# A nanobody against a Flavobacteriaceae PKD domain-containing protein

Target sequence, possibly one domain of the protein: MVIFSCSEDDANSFFDCLGESSVTHIRHEPNSENSLRVELEIEYNGEYSVSRVNWKYGDGNEGTGLTTNHTYSSPGTYKVEATVAINEGGSNCSFTKERSISVE

Starting nanobody: QVQLVESGGGLVQAGGSLRLSCAASGLTFSDYYMGWFRQAPGKEREFVAAISSRGRTNYADSVKGRFTISRDNSKNTQYLQMNSLKPEDTAVYYCAAFDPSLKIINLSDYYWGQGTQVTVSS

Predicted complex (target, then binder):
């Protein structure tokens, strides 16, 4: 029977990952030449490294990478999701961020 | 059906205090980690504070020393005591409940309240 601080370690790992989420942000800019195209980026202000980003653009399309772009077929407001994975020195940390983006 | 209902928001002068409450139903409250997030207009929802099922706490740097999260398992309720409030604390505050057995922290895996508005005027 493991009777030591396993649950305490789980709480620390969970809270550390929440902290990484709190310093991670979706940035977006419209493309100056095509108003239906958006430039997307994950801004990570923590001390580790981003190992993976998976995007859902809100129109059924998906992408990957710290930076990406997407062209929508029509104007509208889309809920963009990014699933971000952070290397925490042997612990995995993944979280999702959301942002509603309007393209005209 | 899981429900999280926030209360205690309002308008307060800078330097003042508010206490937020979140009453939970439809879950085994003592098994869940609880938390508070906030979202200002045009900004992403951001982490504020969390408390484990055993009472361990964690805070965003921007609120450390000013905010205190607590829970009362007998009332299925968590609290956020907010002191020394600043205009930049103005946001909608959301109660969240997390299943700590999940390996990936996804927004869709959280239970969320409807939010309560906190407005801090200068």
């Amino acid at each position: 029977m493991v009777i030591f601080s396993c649950s305490e370690d789980d709480a620390n790992s969970f809270f550390d990952c929440l902290g990484e989420s709190s310093v991670t942000h979706i940035r977006h800019e419209p493309n100056s030449e095509n108003s239906l195209r958006v430039e997307l980026e994950i801004e990570y202000n923590g001390e580790y490294s981003v190992s993976r980003v998976n995007w859902k653009y809100g129109d059924g399309n998906e992408g990957t990478g710290l930076t990406t772009n997407h062209t929508y077929s029509s104007p509208g407001t889309y809920k963009v999701e990014a699933t971000v994975a952070i290397n925490e020195g042997g612990s995995n940390c993944s979280f999702t961020k959301e942002r509603s983006i309007s393209v005209e | 059906q899981v429900q999280l209902v926030e209360s205690g928001g309002g308008l307060v002068q800078a330097g003042g205090s508010l206490r937020l409450s979140c009453a939970a139903s439809g879950l085994t409250f003592s098994d869940y980690y609880m938390g508070w997030f906030r979202q200002a207009p045009g900004k992403e929802r951001e982490f504020v504070a969390a408390i484990s099922s055993r009472g361990r706490t964690n805070y965003a740097d921007s609120v450390k020393g000013r905010f205190t999260i607590s829970r009362d398992n007998s009332k299925n309720t968590q609290y956020l005591q907010m002191n020394s409030l600043k205009p930049e604390d103005t946001a909608v505050y959301y109660c969240a409940a997390f299943d700590p057995s999940l390996k990936i922290i996804n927004l869709s895996d959280y239970y969320w309240g409807q939010g309560t508005q906190v407005t801090v005027s200068s």

The site combined a helical region, exposing F14, F15 and L18 of the target, with strands that included S94 through E98. All structures and binding effects here were computed, not measured in a laboratory. Numbering runs sequentially along each chain, without an antibody scheme.

Each trial altered the baseline, the best design up to that point. Replaced residues always belong to the nanobody, and the residues they touch belong to the target.

## CDR3 between helix and strand

Trial 1 made two replacements, F to T at position 98 and I to D at position 105. F98 had rested against target F14. I105 had packed against F14, C17, L18 and F95 while its backbone hydrogen-bonded to S94 and T96. For this variant, predicted binding deteriorated, and no reliable pose emerged. Losing an aromatic ring or pressing a charge into a hydrophobic pocket could each explain it.

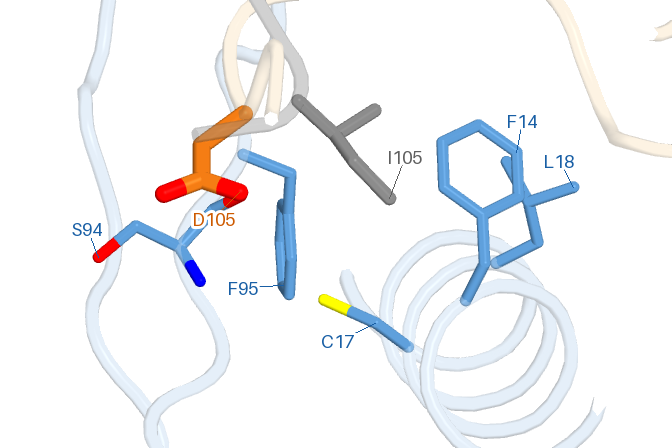
I to D at position 105, overlaid on the baseline pose near target F14, C17, L18 and F95, with the old side chain gray, the new one orange and target residues blue. Here and below, any dashes link polar atoms that lie close in one sampled model; the description keeps to bonds found in a majority of the models.

Trial 2 tried P to L at position 100 and I to Y at position 105. P100 had only grazed target F14, while I105 occupied the pocket beside it. Binding dropped, per the model, which could not place the nanobody with confidence. Tyrosine may have been too bulky, or the loop may have needed proline's rigidity.

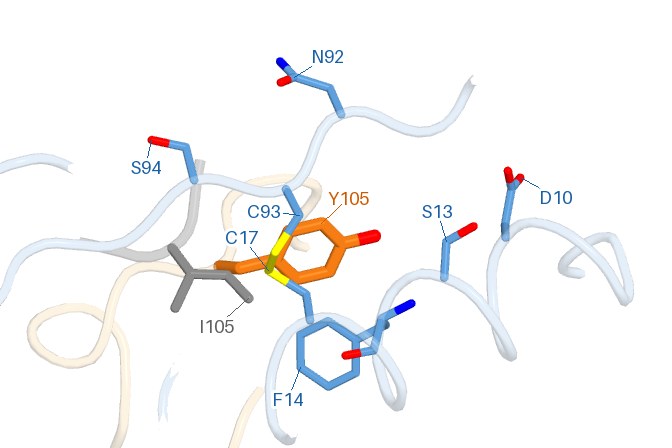
I to Y at position 105, with target F14, C17 and S94.

Trial 3 changed Y to F at position 110, where tyrosine had brushed target L18. Predicted affinity went up, and this became the baseline. F110 lightly touched F14, while the nanobody lost E44's hydrogen bond to H25 and L107's packing on E98. These contacts did not explain the gain, though dropping a hydroxyl may have suited the nonpolar surroundings.

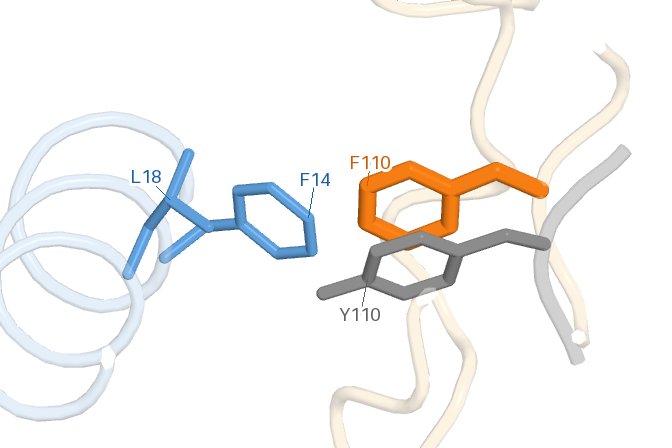
Y to F at position 110, with target F14 and L18.

Trial 4 combined I to R at position 105 with N to D at position 106. I105 had sat in the hydrophobic pocket, and N106 against target T96. Per the model, the pair probably lowered affinity sharply, leaving the pose uncertain. A long, charged arginine seemed ill suited to the pocket, but its effect could not be separated from the aspartate's.

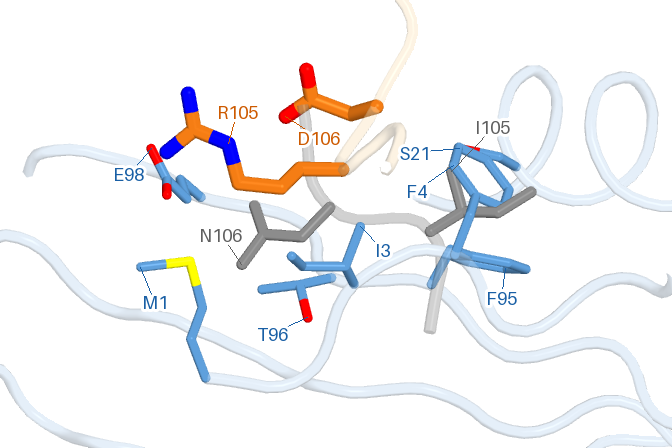
I to R at position 105 and N to D at position 106, with target S21, F95, T96 and E98.

## The acidic strand residues and the hydrophobic patch

Trial 5 introduced T to D at position 57 and S to R at position 108. The old residues had made glancing contact with target F15 and E98, respectively. The pair was a predicted gain for binding and was carried forward. D57 still only skimmed F15, whereas R108 formed salt bridges with E81 and E98. Charge pairing was the likelier cause, although neither replacement was tested alone.

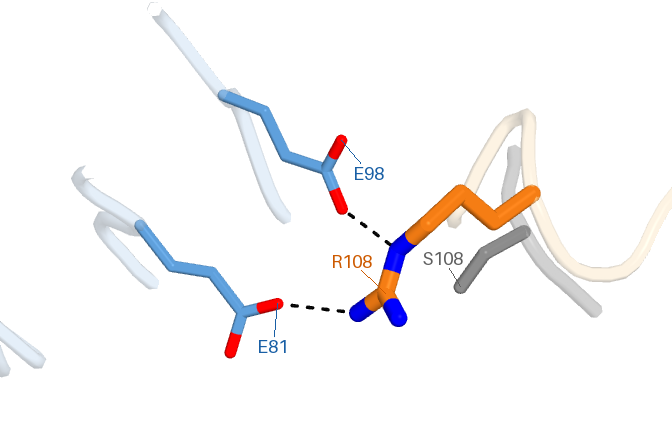
S to R at position 108, with target E81 and E98.

Trial 6 changed only I to V at position 105, the residue lodged among target F14, C17, L18 and F95. For this variant, predicted binding deteriorated severely, and no dependable pose remained. Valine is just one carbon smaller, and the contacts offered no explanation for so large an effect in this background.

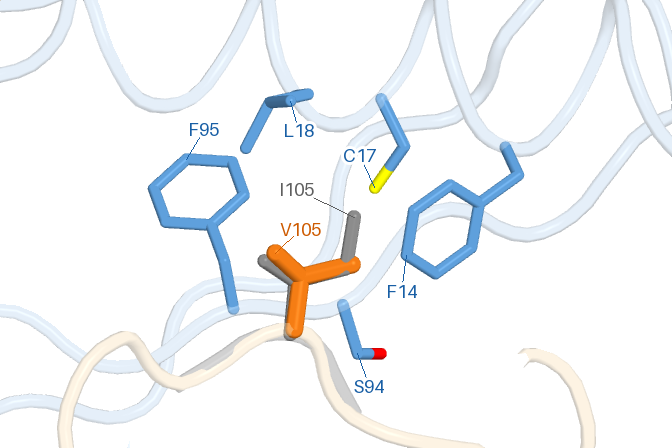
I to V at position 105, with target F14, C17, L18, S94 and F95.

Trial 7 tried Y to L at position 33 and F to L at position 98. Y33 had covered target A11, F14 and F15, and F98 had met F14. Modelled binding fell steeply, with no convincing placement. Leucines kept the hydrophobic character, so the loss of flat rings against the target's phenylalanines, perhaps chiefly at position 98, may have mattered.

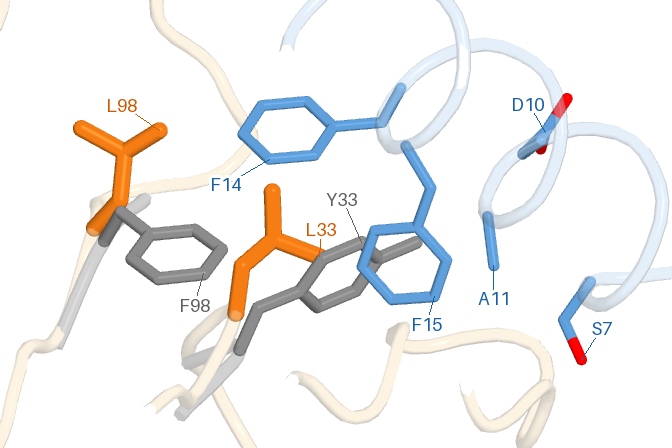
Y to L at position 33 and F to L at position 98, overlaid on the baseline pose near target A11, F14 and F15.

## CDR2 along the helix, and its CDR3 partners

Trial 8 changed R to L at position 56, where arginine had packed on target A11 and hydrogen-bonded to N12. Predicted affinity went up, giving a new baseline. L56 made light contact with E8, A11, N12 and F15. Leucine's shape may have fitted this helix face well enough to outweigh the lost hydrogen bond, which an exposed arginine can also make with water.

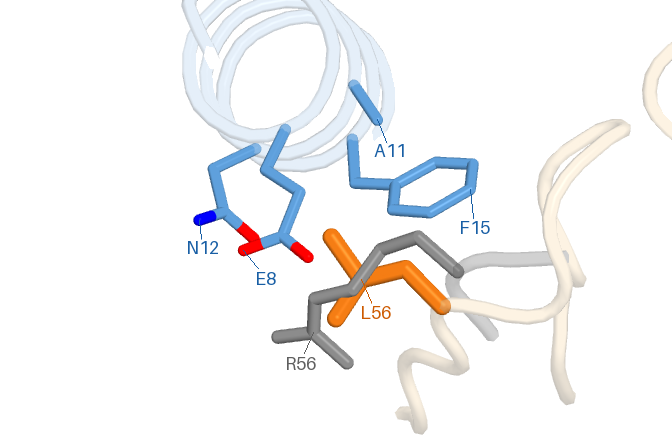
R to L at position 56, with target E8, A11, N12 and F15.

Trial 9 paired L to P at position 56 with P to D at position 100. L56 had skimmed the target helix, and P100 the edge of F14. Per the model, these probably lowered affinity greatly, and the pose was unresolved. Adding one proline and removing another could have reshaped both loops.

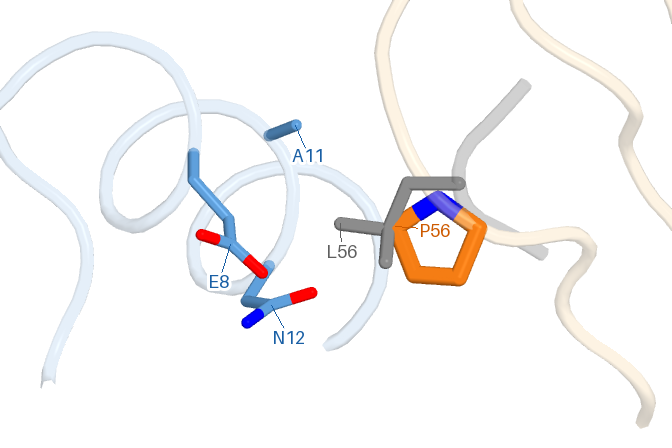
L to P at position 56, with target E8, A11 and N12.

Trial 10 made I to R at position 51 and I to Q at position 104. I51 had scarcely reached target F15, while I104 lay against T83, S94 and F95. The pair was a heavy predicted loss for binding, without a trustworthy pose. Position 51 usually faces into a nanobody's core, so arginine may have disturbed the fold, and glutamine may have weakened packing on the strands.

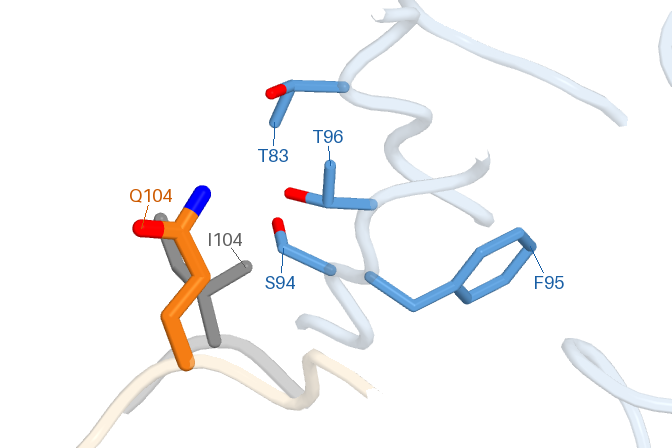
I to Q at position 104, overlaid on the baseline pose near target T83, S94, F95 and T96.

Trial 11 combined L to T at position 56, F to R at position 98 and R to Y at position 108. The old residues had, in turn, brushed the target helix, packed on F14 and formed a salt bridge with E98. For this variant, predicted binding deteriorated badly, and no clear pose was found. Giving up aromatic packing and a charge pair together was a plausible cause.

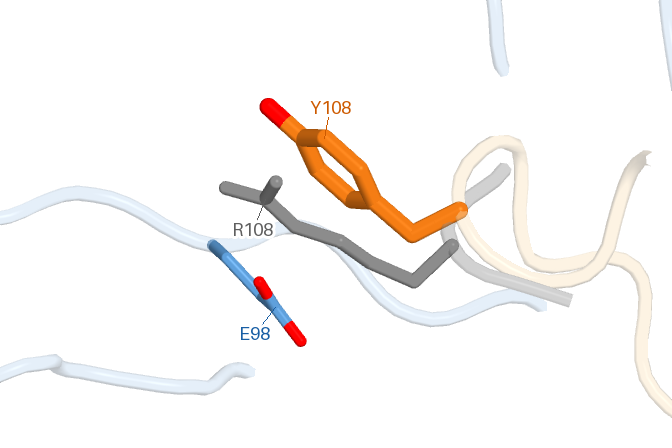
R to Y at position 108, overlaid on the baseline pose near target E98.

## Around the target's F14 and F15

Trial 12 tried Y to N at position 33 and I to V at position 105. Y33 had spanned target A11, F14 and F15, and I105 had held the pocket. Binding rose, per the model, and both replacements were kept.

N33 packed only on F15, while V105 retained isoleucine's contacts and backbone hydrogen bonds. Nanobody E44 gained packing on H25 and a salt bridge with K97, F47 reached G19, and I104 lost T83. Valine had fared badly in trial 6, so its effect apparently depended on context. With N33 and L56 now present, the nanobody may have seated itself differently.

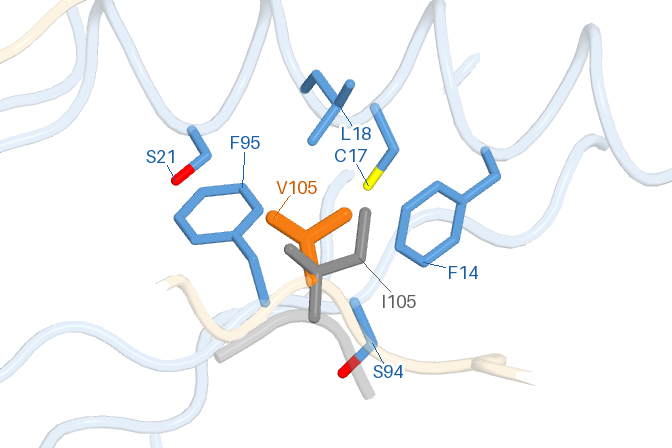
I to V at position 105, with target F14, C17, L18, S21 and F95.

Trial 13 changed only P to L at position 100, which by then had no consistent target contact. Predicted affinity went down sharply. L100 packed on A11 and F14, but the nanobody lost the contacts of N33 with F15, F47 with G19 and L56 with N12. Proline probably mattered for loop shape, and the new packing did not compensate.

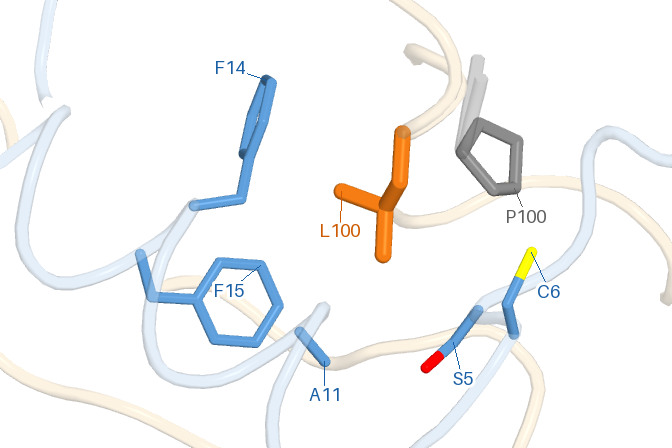
P to L at position 100, with target A11, F14 and F15.

Trial 14 made A to G at position 50 and I to L at position 51. A50 had packed on target F15, which I51 only grazed. Per the model, the pair probably lowered affinity. Both new residues touched F15 only lightly. Nanobody F47 traded G19 for F15, R54 gained packing on S7, and N33 lost F15. Removing alanine's methyl may have loosened the fit around that ring.

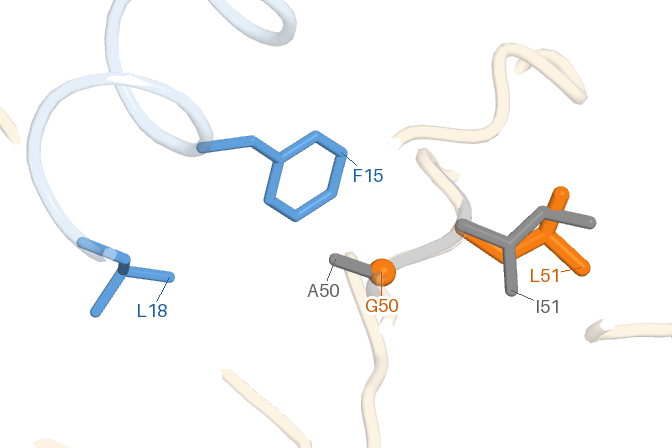
A to G at position 50 and I to L at position 51, with target F15 and L18.

Trial 15 changed F to W at position 98, where phenylalanine lay against target F14 and F15. The replacement was predicted to be roughly binding-neutral and was not kept. W98 also reached L18, and nanobody R54 gained E8, but F47 lost G19 and N58 lost a hydrogen bond to N12. The larger ring seemed to fit, with gains and losses cancelling.

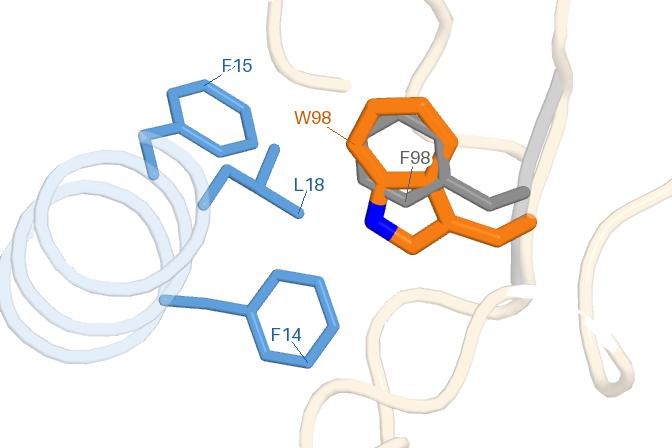
F to W at position 98, with target F14, F15 and L18.

## The CDR2 tip and the interface rim

Trial 16 combined S to N at position 52, L to R at position 56 and R to D at position 108. S52 had packed on target F15, and L56 on E8, A11 and N12. R108 had paired with E81 and E98, despite lying near the positive K79. For this variant, predicted binding deteriorated greatly, with no credible pose. D108 would have faced two like charges, and N52 may have crowded F15.

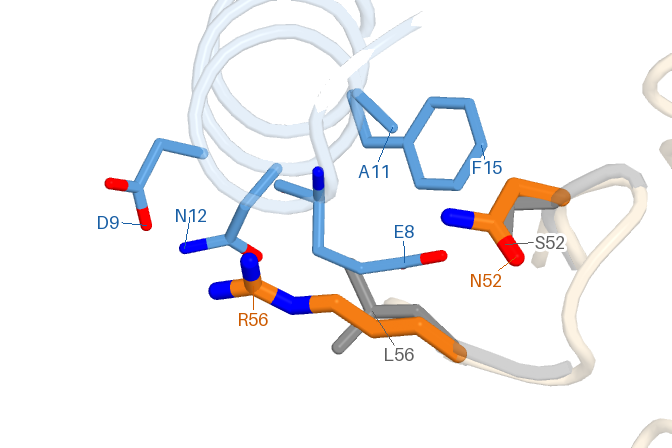
L to R at position 56 and S to N at position 52, overlaid on the baseline pose near target E8, A11, N12 and F15.

Trial 17 tried S to F at position 52 and P to Q at position 100. S52 had sat against target F15, while P100 had no lasting contact. Binding plunged, per the model, and the placement was unreliable. Either a large ring in serine's small space or the loss of proline could have been responsible.

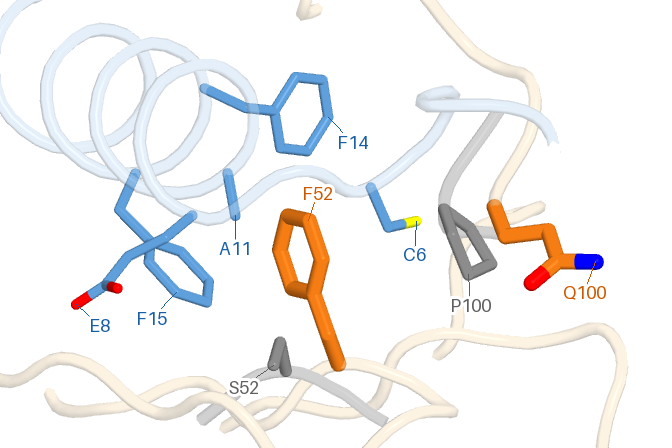
S to F at position 52 and P to Q at position 100, with target A11, F14 and F15.

Trial 18 paired S to D at position 52 with L to I at position 56. The old residues had packed on target F15 and on E8, A11 and N12, respectively. Predicted affinity went far down, and no firm pose appeared. A carboxylate beside F15, on an already acidic helix, seemed the likelier culprit, though isoleucine's different branching could have contributed.

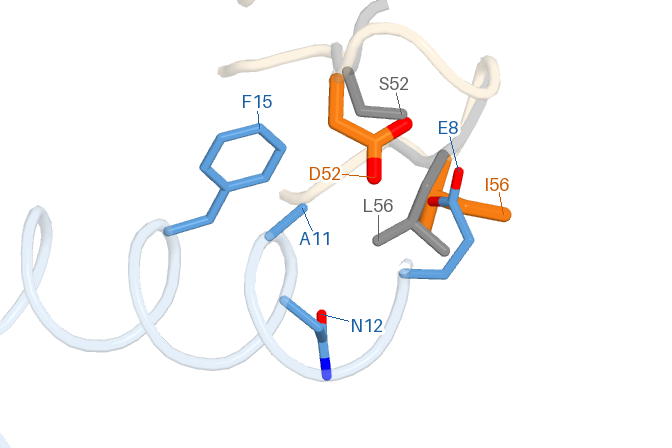
L to I at position 56 and S to D at position 52, overlaid on the baseline pose near target E8, A11, N12 and F15.

Trial 19 made D to T at position 31, S to T at position 53 and K to Q at position 103. D31 and S53 had no persistent target contacts, and K103 had a salt bridge with D10. Per the model, the trio probably boosted affinity, and it became the baseline. Neither threonine made steady contact, and Q103 gave up the salt bridge and just brushed F14. The contacts did not account for the gain.

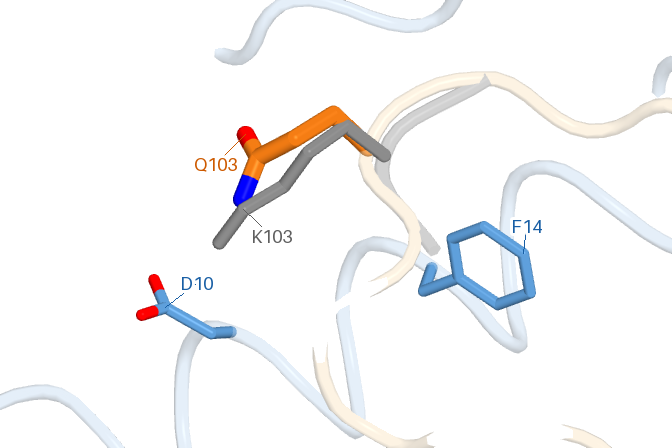
K to Q at position 103, with target D10 and F14.

## What the target wants

The design from trial 19 was the best overall, with a confidently modelled interface and far better predicted binding than the start. It carried T31, N33, T53, L56, D57, Q103, V105, R108 and F110.

Final nanobody: QVQLVESGGGLVQAGGSLRLSCAASGLTFSTYNMGWFRQAPGKEREFVAAISTRGLDNYADSVKGRFTISRDNSKNTQYLQMNSLKPEDTAVYYCAAFDPSLQIVNLRDFYWGQGTQVTVSS

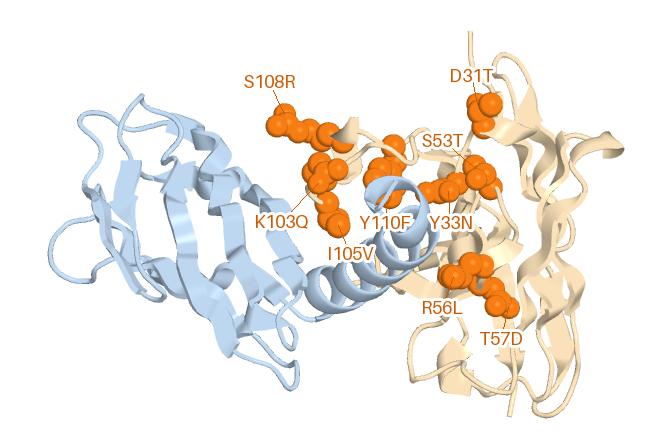
The final complex, with the target pale blue, the nanobody pale orange and side chains that differ from the start as orange spheres.

The predictions favored a close, largely nonpolar fit around target F14, F15 and L18. Nanobody position 105 suited a branched hydrophobic residue whose backbone paired with the target strand, although valine worked only alongside N33 and L56. Position 98 suited an aromatic ring, position 110 phenylalanine, and position 56 leucine. Small A50 and S52 fitted against target F15, and I104 lay along the strand. At the rim, the favored design set R108 against target E81 and E98, and its framework E44 against H25 and K97.

The predictions argued against replacing P100, even though it hardly touched the target. They also disfavored variants with charged or bulky residues at 105, larger residues at 52, nonaromatic residues at 98 or an acid at 108, though each of these came with other replacements.